Interviewer: The target is a Spy/CpxP family protein refolding chaperone from Marinagarivorans algicola, with this sequence: MNMKQASAAFLATTALSFGLAGFTTQAIAKPYMDSHDKAHQCENRKAKKANKHLKRMTKQLNLTEQQVAAIKAIYEEDRIERTIIQSHSKRNGLMALDPGAPDYQEQVEAIAAKRAKAVESHILRRAQTMTKIHELLTPEQQVLASQHKARRLERLDR

The starting design is a 64-residue minibinder: SEDEDDEELKRDILRDALAEFLFHIGLSDDEIDFITQGDPDIFEAALRKNRGNVLDYAAPYLFY

In silico complex, binder last:
């Protein structure tokens, strides 16, 4: 019995019946964004988030202008590494394989290795980013950063 | 003041980190969107189940 589901369905239906002519022409005819435009918007959004975080970090740690520029460059390097190895149908992994195929075991091992390597590489890269930022900070700033980390972890743990 | 904006920013950072992790373990774009962009309860549950990896993925943008 999901009264909330029923309510959400009614609200969605009501919204659809409003006839979005004014901005619906924009929304319904929403411009097709080819992969080139999507990549630019995604990259811009990530850069905006990183800049917002850097502004807060600057206030919290009393960063100098030189430190801010260096951290911005570090964040840019970190963002470059988003290599999309995609294939939506290949994302099923094991379910796309035939257990009776002669090379089944080899294909299973390849899928497992690819996924494990992706996680490993990403965590190692994020740890490098942490080290680069840490080494830019003065000892006093490192203490402040440690205090902020502890407070953030505490809130995440409840 | 700025505390609400910071929490929204950190939540967005966690959402991106979860999406990246799910992509690396083999989920499709549609599955990731369903988990991260849909029902908030599903997103919160996925964060809890993947907490360690998500925090590691977000660390330079969450803990400074």
């Amino acid at each position: 019995m999901n009264m909330k589901q029923a309510s959400a369905a009614f609200l969605a239906t009501t919204a659809l019946s409003f006839g979005l002519a004014g901005f619906t022409t924009q929304a319904i005819a929403k411009p097709y964004m080819d992969s080139h435009d999507k990549a630019h918007q995604c990259e811009n959004r990530k850069a905006k988030k990183a800049n917002k975080h850097l502004k807060r970090m600057t206030k919290q740690l009393n960063l100098t202008e030189q430190q801010v520029a260096a951290i911005k460059a570090i964040y840019e390097e970190d963002r470059i590494e988003r290599t999309i190895i995609q294939s939506h149908s290949k994302r099923n992994g094991l379910m796309a394989l035939d257990p009776g195929a002669p090379d089944y075991q080899e294909q299973v091992e390849a899928i497992a290795a690819k996924r494990a390597k992706a996680v490993e590489s990403h965590i190692l890269r994020r740890a490098q980013t942490m080290t680069k930022i840490h080494e830019l900070l003065t000892p006093e700033q490192q203490v402040l950063a440690s205090q902020h980390k502890a407070r953030r972890l505490e809130r995440l743990d409840r | 003041s700025e505390d609400e904006d910071d929490e929204e920013l950190k939540r967005d950072i966690l959402r991106d980190a979860l999406a990246e992790f799910l992509f690396h373990i083999g989920l499709s774009d549609d599955e990731i969107d369903f988990i991260t962009q849909g029902d908030p309860d599903i997103f919160e549950a996925a964060l809890r189940k993947n907490r360690g990896n998500v925090l590691d993925y977000a660390a330079p943008y969450l803990f400074y």

Where do they meet?

Designer: On a mostly helical site. The binder's first helix runs past target K46, K49, H53, R56 and H122, while its third helix and tail lie against Y75, I123, R126, M130 and L153. All the structures here are computer models, and the binding effects are predicted from them rather than measured.

Interviewer: Binder H24, in the first helix, rests against target A118 and H122. What does H24D do?

Designer: Predicted affinity rises, and this becomes the best design so far. The aspartate stays against A118, hydrogen-bonds to H122 and forms a salt bridge with target R82, replacing the one from binder E20. A short acid probably suits this spot between an arginine and a histidine.

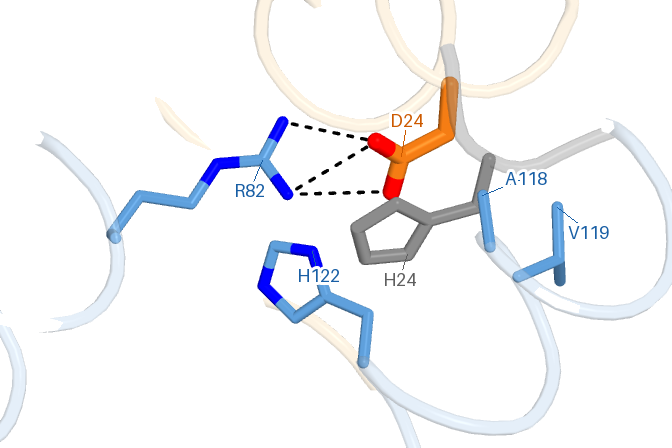
H24D near target R82, A118 and H122, with the old side chain gray, the new one orange and target residues blue. In every panel, a dashed line is a polar contact in that particular model; a bond that most other predictions lack is treated as absent in the text.

Interviewer: What about E7D+D33E+Y57D+P60Y? Binder E7 pairs with target R155, and D33 has no lasting contact. In the third helix, Y57 lies on target H122 and I123, and P60 on R126, T129 and M130.

Designer: That variant is predicted to bind far more weakly. The pose shifts, and D7 only grazes R155. D57 pairs with R126 and E33 with target K38, but position 57 leaves I123 and Y60 retains only R126. Lost packing may outweigh the new salt bridges, though no single mutation can be blamed.

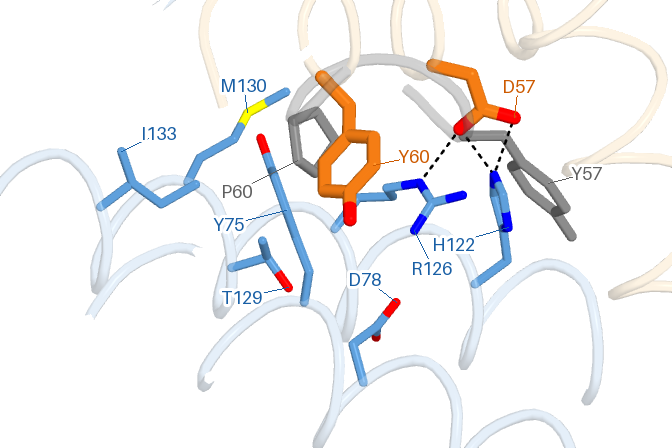
P60Y and Y57D near target Y75, H122, R126 and M130.

Interviewer: Binder N50, also in the third helix, makes no consistent target contact. How does N50Y fare?

Designer: It is predicted to be neutral. The tyrosine finds no regular partner either, so we keep asparagine.

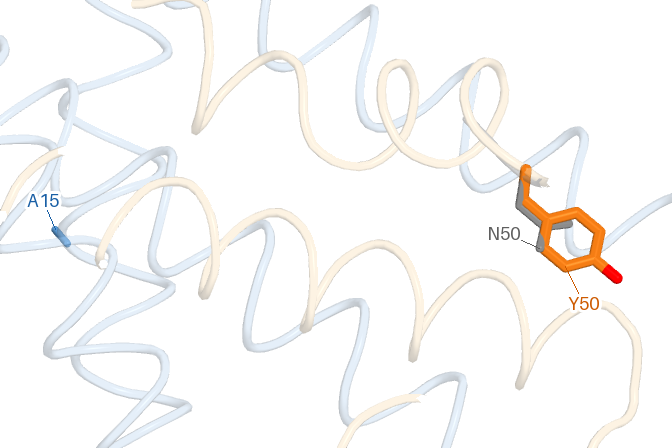
N50Y near target A15.

Interviewer: In the second helix, binder F34 leans on the target's F23. What happens with F34L?

Designer: Predicted binding is essentially unchanged. Leucine loses the contact, which suggests that this aromatic pairing contributes little.

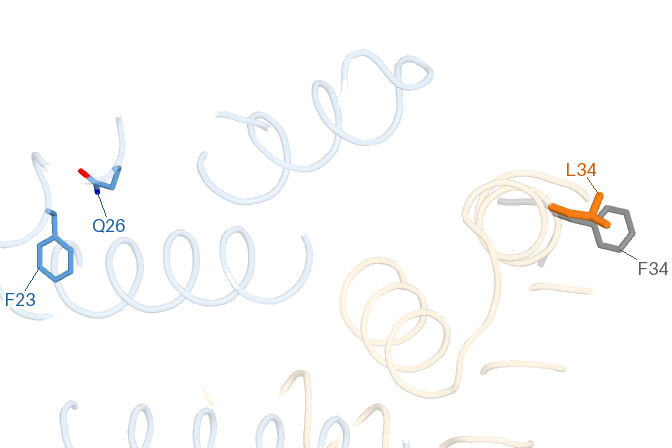
F34L near target F23 and Q26.

Interviewer: And F34Y, starting from the same phenylalanine against target F23?

Designer: That too is predicted to be neutral. Tyrosine preserves the ring contact, but its hydroxyl brings no evident benefit. F34 stays.

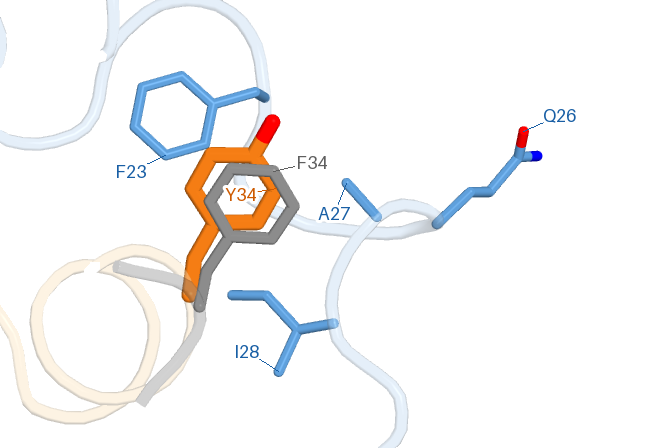
F34Y near target F23, Q26, A27 and I28.

Interviewer: Binder D24 engages target R82, A118 and H122. What does D24Q do?

Designer: Predicted affinity falls sharply. Glutamine still hydrogen-bonds to H122 but loses R82 and A118, and binder F21 comes off target V119. Being both longer and uncharged, it probably fits less well than aspartate.

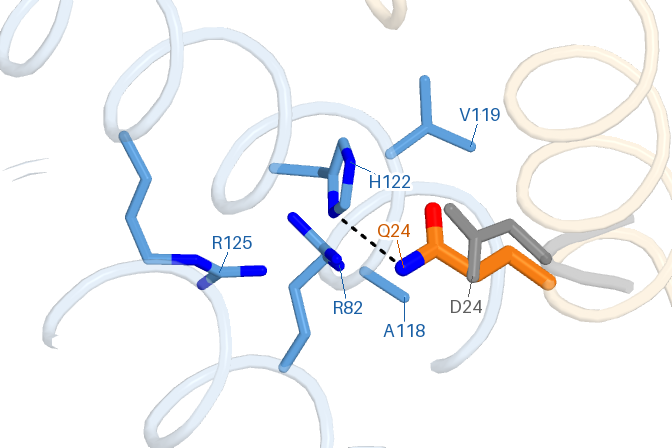
D24Q near target R82, A118, V119 and H122.

Interviewer: Next door, the binder's F23 sits against target Q86, S89 and R91. How about F23S?

Designer: Predicted binding is about the same, so phenylalanine stays. Serine merely brushes Q86 and S89, suggesting the ring is dispensable. Binder D24 also gives up its salt bridge with R82 to E20, so that bridge alone may not explain the preference for aspartate.

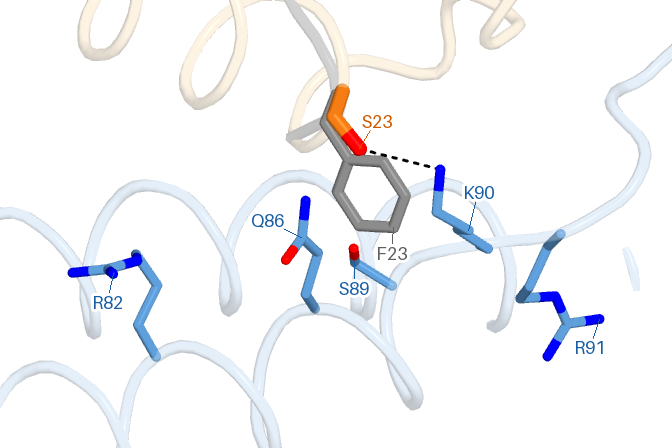
Binder F23S near target Q86, S89 and R91.

Interviewer: Consider D24E+I25L+I32V+A58K. Binder D24 has its contacts with R82, A118 and H122. The others hardly reach the target: I25 is near R115 and V119, I32 near R91, and A58 near R126.

Designer: This is a much poorer predicted binder, in a different pose. E24 lies on target I123, away from aspartate's partners, and L25 and V32 have no stable contacts. K58 reaches target L153, L156 and D157. The result fits a need for a short side chain at 24, but the other mutations could be responsible.

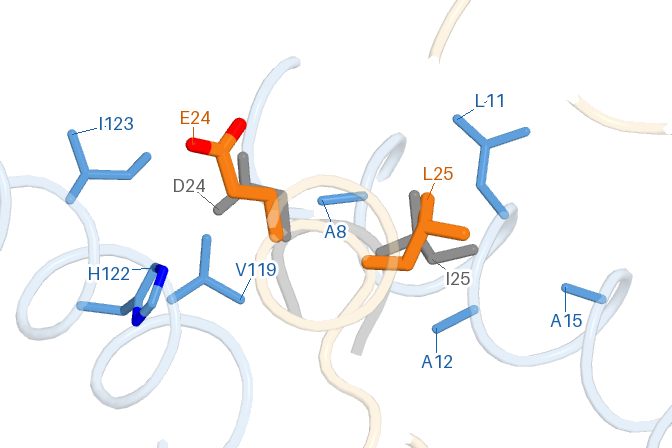
D24E and I25L near target V119, H122 and I123, with the old binder laid onto the new pose.

Interviewer: Back in the first helix, binder E7 forms a salt bridge with target R155. What comes of E7Y?

Designer: The mutation is predicted to be neutral. Tyrosine lies along R155 and L156, so packing may make up for the lost charge pair. We keep E7.

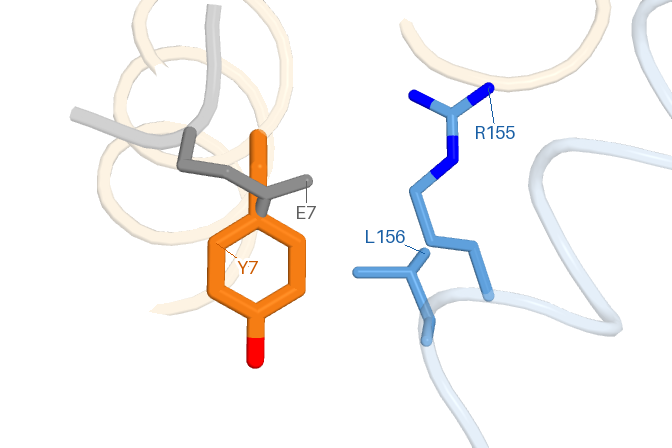
E7Y near target R155 and L156.

Interviewer: Binder I32, in the second helix, just skims target R91. And I32L?

Designer: Predicted affinity holds steady. Leucine makes no lasting contact, and there was little to lose, so I32 remains.

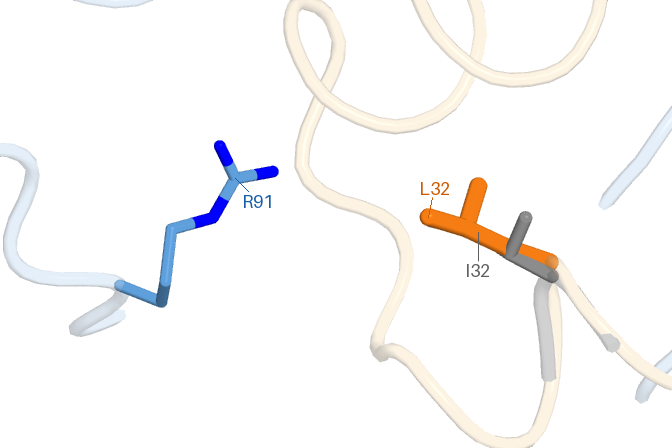
I32L near target R91.

Interviewer: What about E31Q+K49R+N50Y+N53F? Binder E31, in the second helix, and K49 and N50, in the third, have no regular partners. Binder N53 grazes target V119 and I123.

Designer: Predicted binding is improved, and all four mutations join the best design so far. Binder F53 settles against target L11 and V119, R49 lies on target F18, and Y50 brushes F18. Q31 has no persistent contact here. Added nonpolar packing is a plausible reason, but we can't assign the credit. N50Y alone was predicted to be neutral.

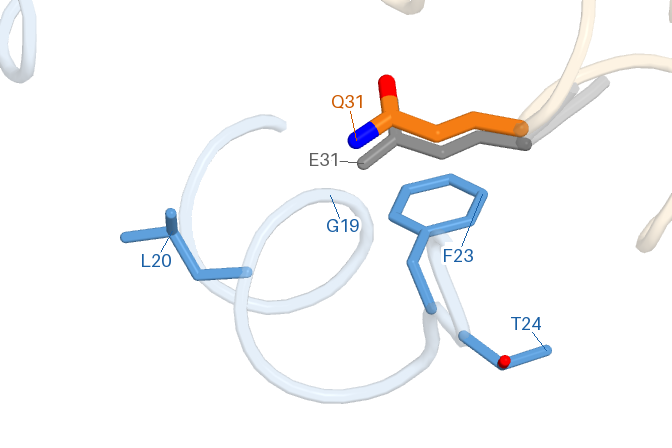
E31Q near target G19, L20, F23 and T24.

Interviewer: Binder K10, in the first helix, touches target L156 and sits close to R155. What does K10D do?

Designer: The variant is predicted to bind more tightly and becomes the best design so far. The pose shifts, and D10 forms salt bridges with target R56, R152 and R155, while binder D6 lets go of the latter two. The likely reason is that an acid turns repulsion from these arginines into attraction.

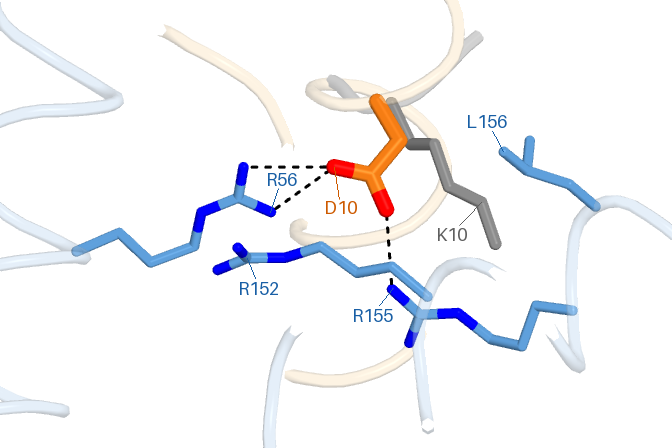
K10D near target R56, R152, R155 and L156.

Interviewer: Take D29L+D33K+L55N+F63Q. Binder D29 pairs with target R91, D33 has no fixed partner, and L55 lightly touches L153 and L156. In the tail, F63 lies against target M130, K149 and L153.

Designer: Predicted binding is reduced. L29 loses the salt bridge, and K33 and N55 find no steady partners. Q63 keeps M130 and hydrogen-bonds to K149, but leaves L153. The pose shifts too, and binder D16 and D24 lose their bridges to target R45 and R82. Removing acids and nonpolar groups may both matter, but this variant can't separate them.

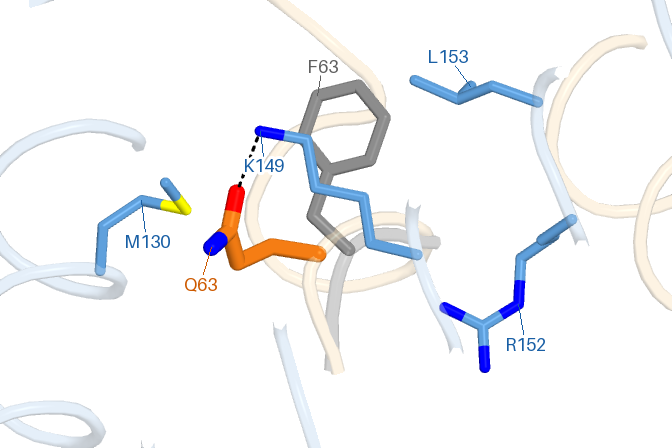
F63Q near target M130, K149, R152 and L153.

Interviewer: Binder D12, in the first helix, now only just reaches target K49. How does D12N fare?

Designer: Predicted affinity hardly moves. Asparagine rests against K49, and the aspartate had no salt bridge to lose, which may explain it. D12 stays.

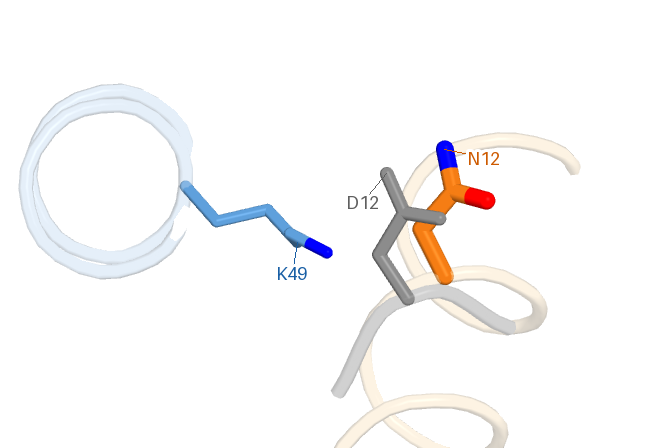
D12N near target K49.

Interviewer: In the third helix, binder A59 sits against target M130. What happens with A59F?

Designer: It is predicted to be deleterious. Phenylalanine still touches M130, but binder Y64 loses target H134 and binder L14 loses target L156. The larger ring may disturb the fit elsewhere without gaining a new partner, so we keep alanine.

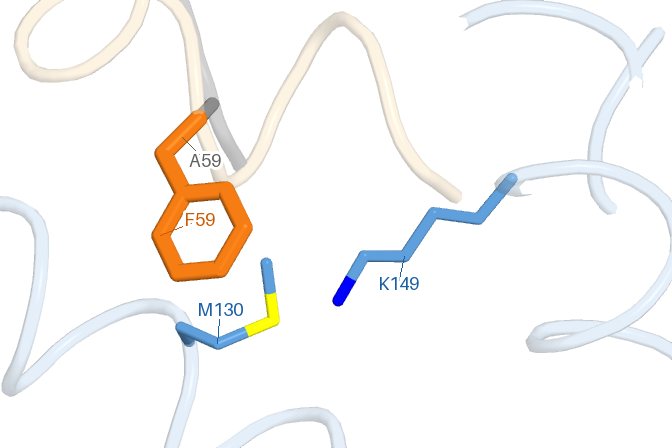
A59F near target M130 and K149.

Interviewer: Binder D33, in the second helix, still has no consistent contact. What about D33E by itself?

Designer: Predicted binding is much as before, and D33 stays. Glutamate finds no lasting partner either. Binder E7 picks up target R158, with no apparent benefit.

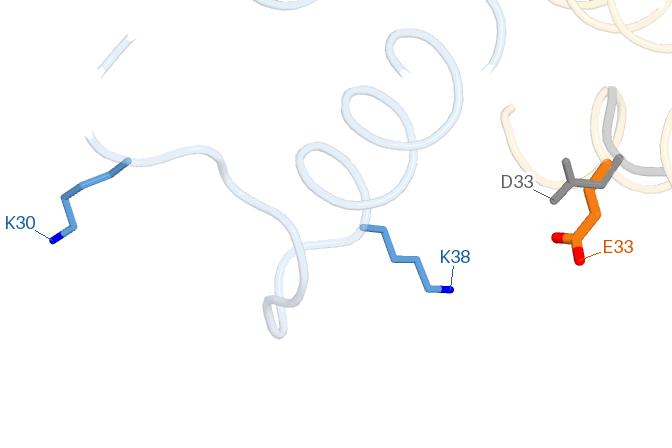
D33E near target K30 and K38.

Interviewer: Binder F53 rests on target V119. What does F53Y do?

Designer: It is predicted to be neutral. Tyrosine meets V119 too, so either ring seems to serve, and we keep phenylalanine.

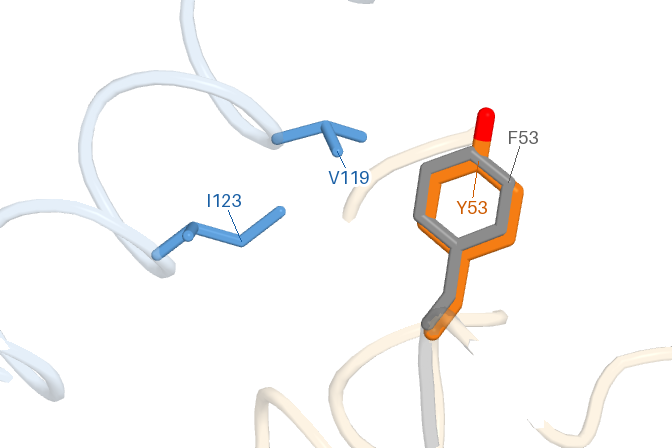
F53Y near target V119 and I123.

Interviewer: Which design comes out best overall?

Designer: The one carrying K10D+H24D+E31Q+K49R+N50Y+N53F. It is a far better predicted binder than the starting design, and its modelled interface is confident. Its sequence is: SEDEDDEELDRDILRDALAEFLFDIGLSDDQIDFITQGDPDIFEAALRRYRGFVLDYAAPYLFY

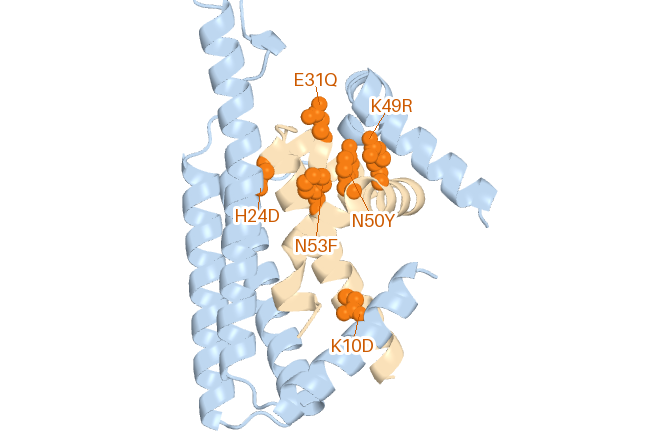
The final complex, with the target pale blue, the binder pale orange and side chains that differ from the start as orange spheres.

Interviewer: So what does this target want from a binder?

Designer: The predictions favor acids along the first helix, facing the target's arginines and lysines. The clearest cases are aspartate at binder position 10, among target R56, R152 and R155, and aspartate at 24, beside R82 and H122. Binder E2, D6, D16 and E20 also form salt bridges, though they were never mutated.

The third helix and tail supply aromatic and nonpolar packing. The predictions accept either phenylalanine or tyrosine at binder 53, against target V119, and prefer alanine to phenylalanine at 59, against M130. Binder Y57, P60, Y61, F63 and Y64 cover the surface around target Y75, I123, R126, M130 and L153, although none was tested alone. Binder positions 7, 12, 23 and 32 to 34 tolerate the single mutations tried.

The predictions argue against lysine at 10, glutamine at 24 and a bulky ring at 59. They also disfavor combinations that give up existing packing in the third helix and tail, even when new polar contacts appear.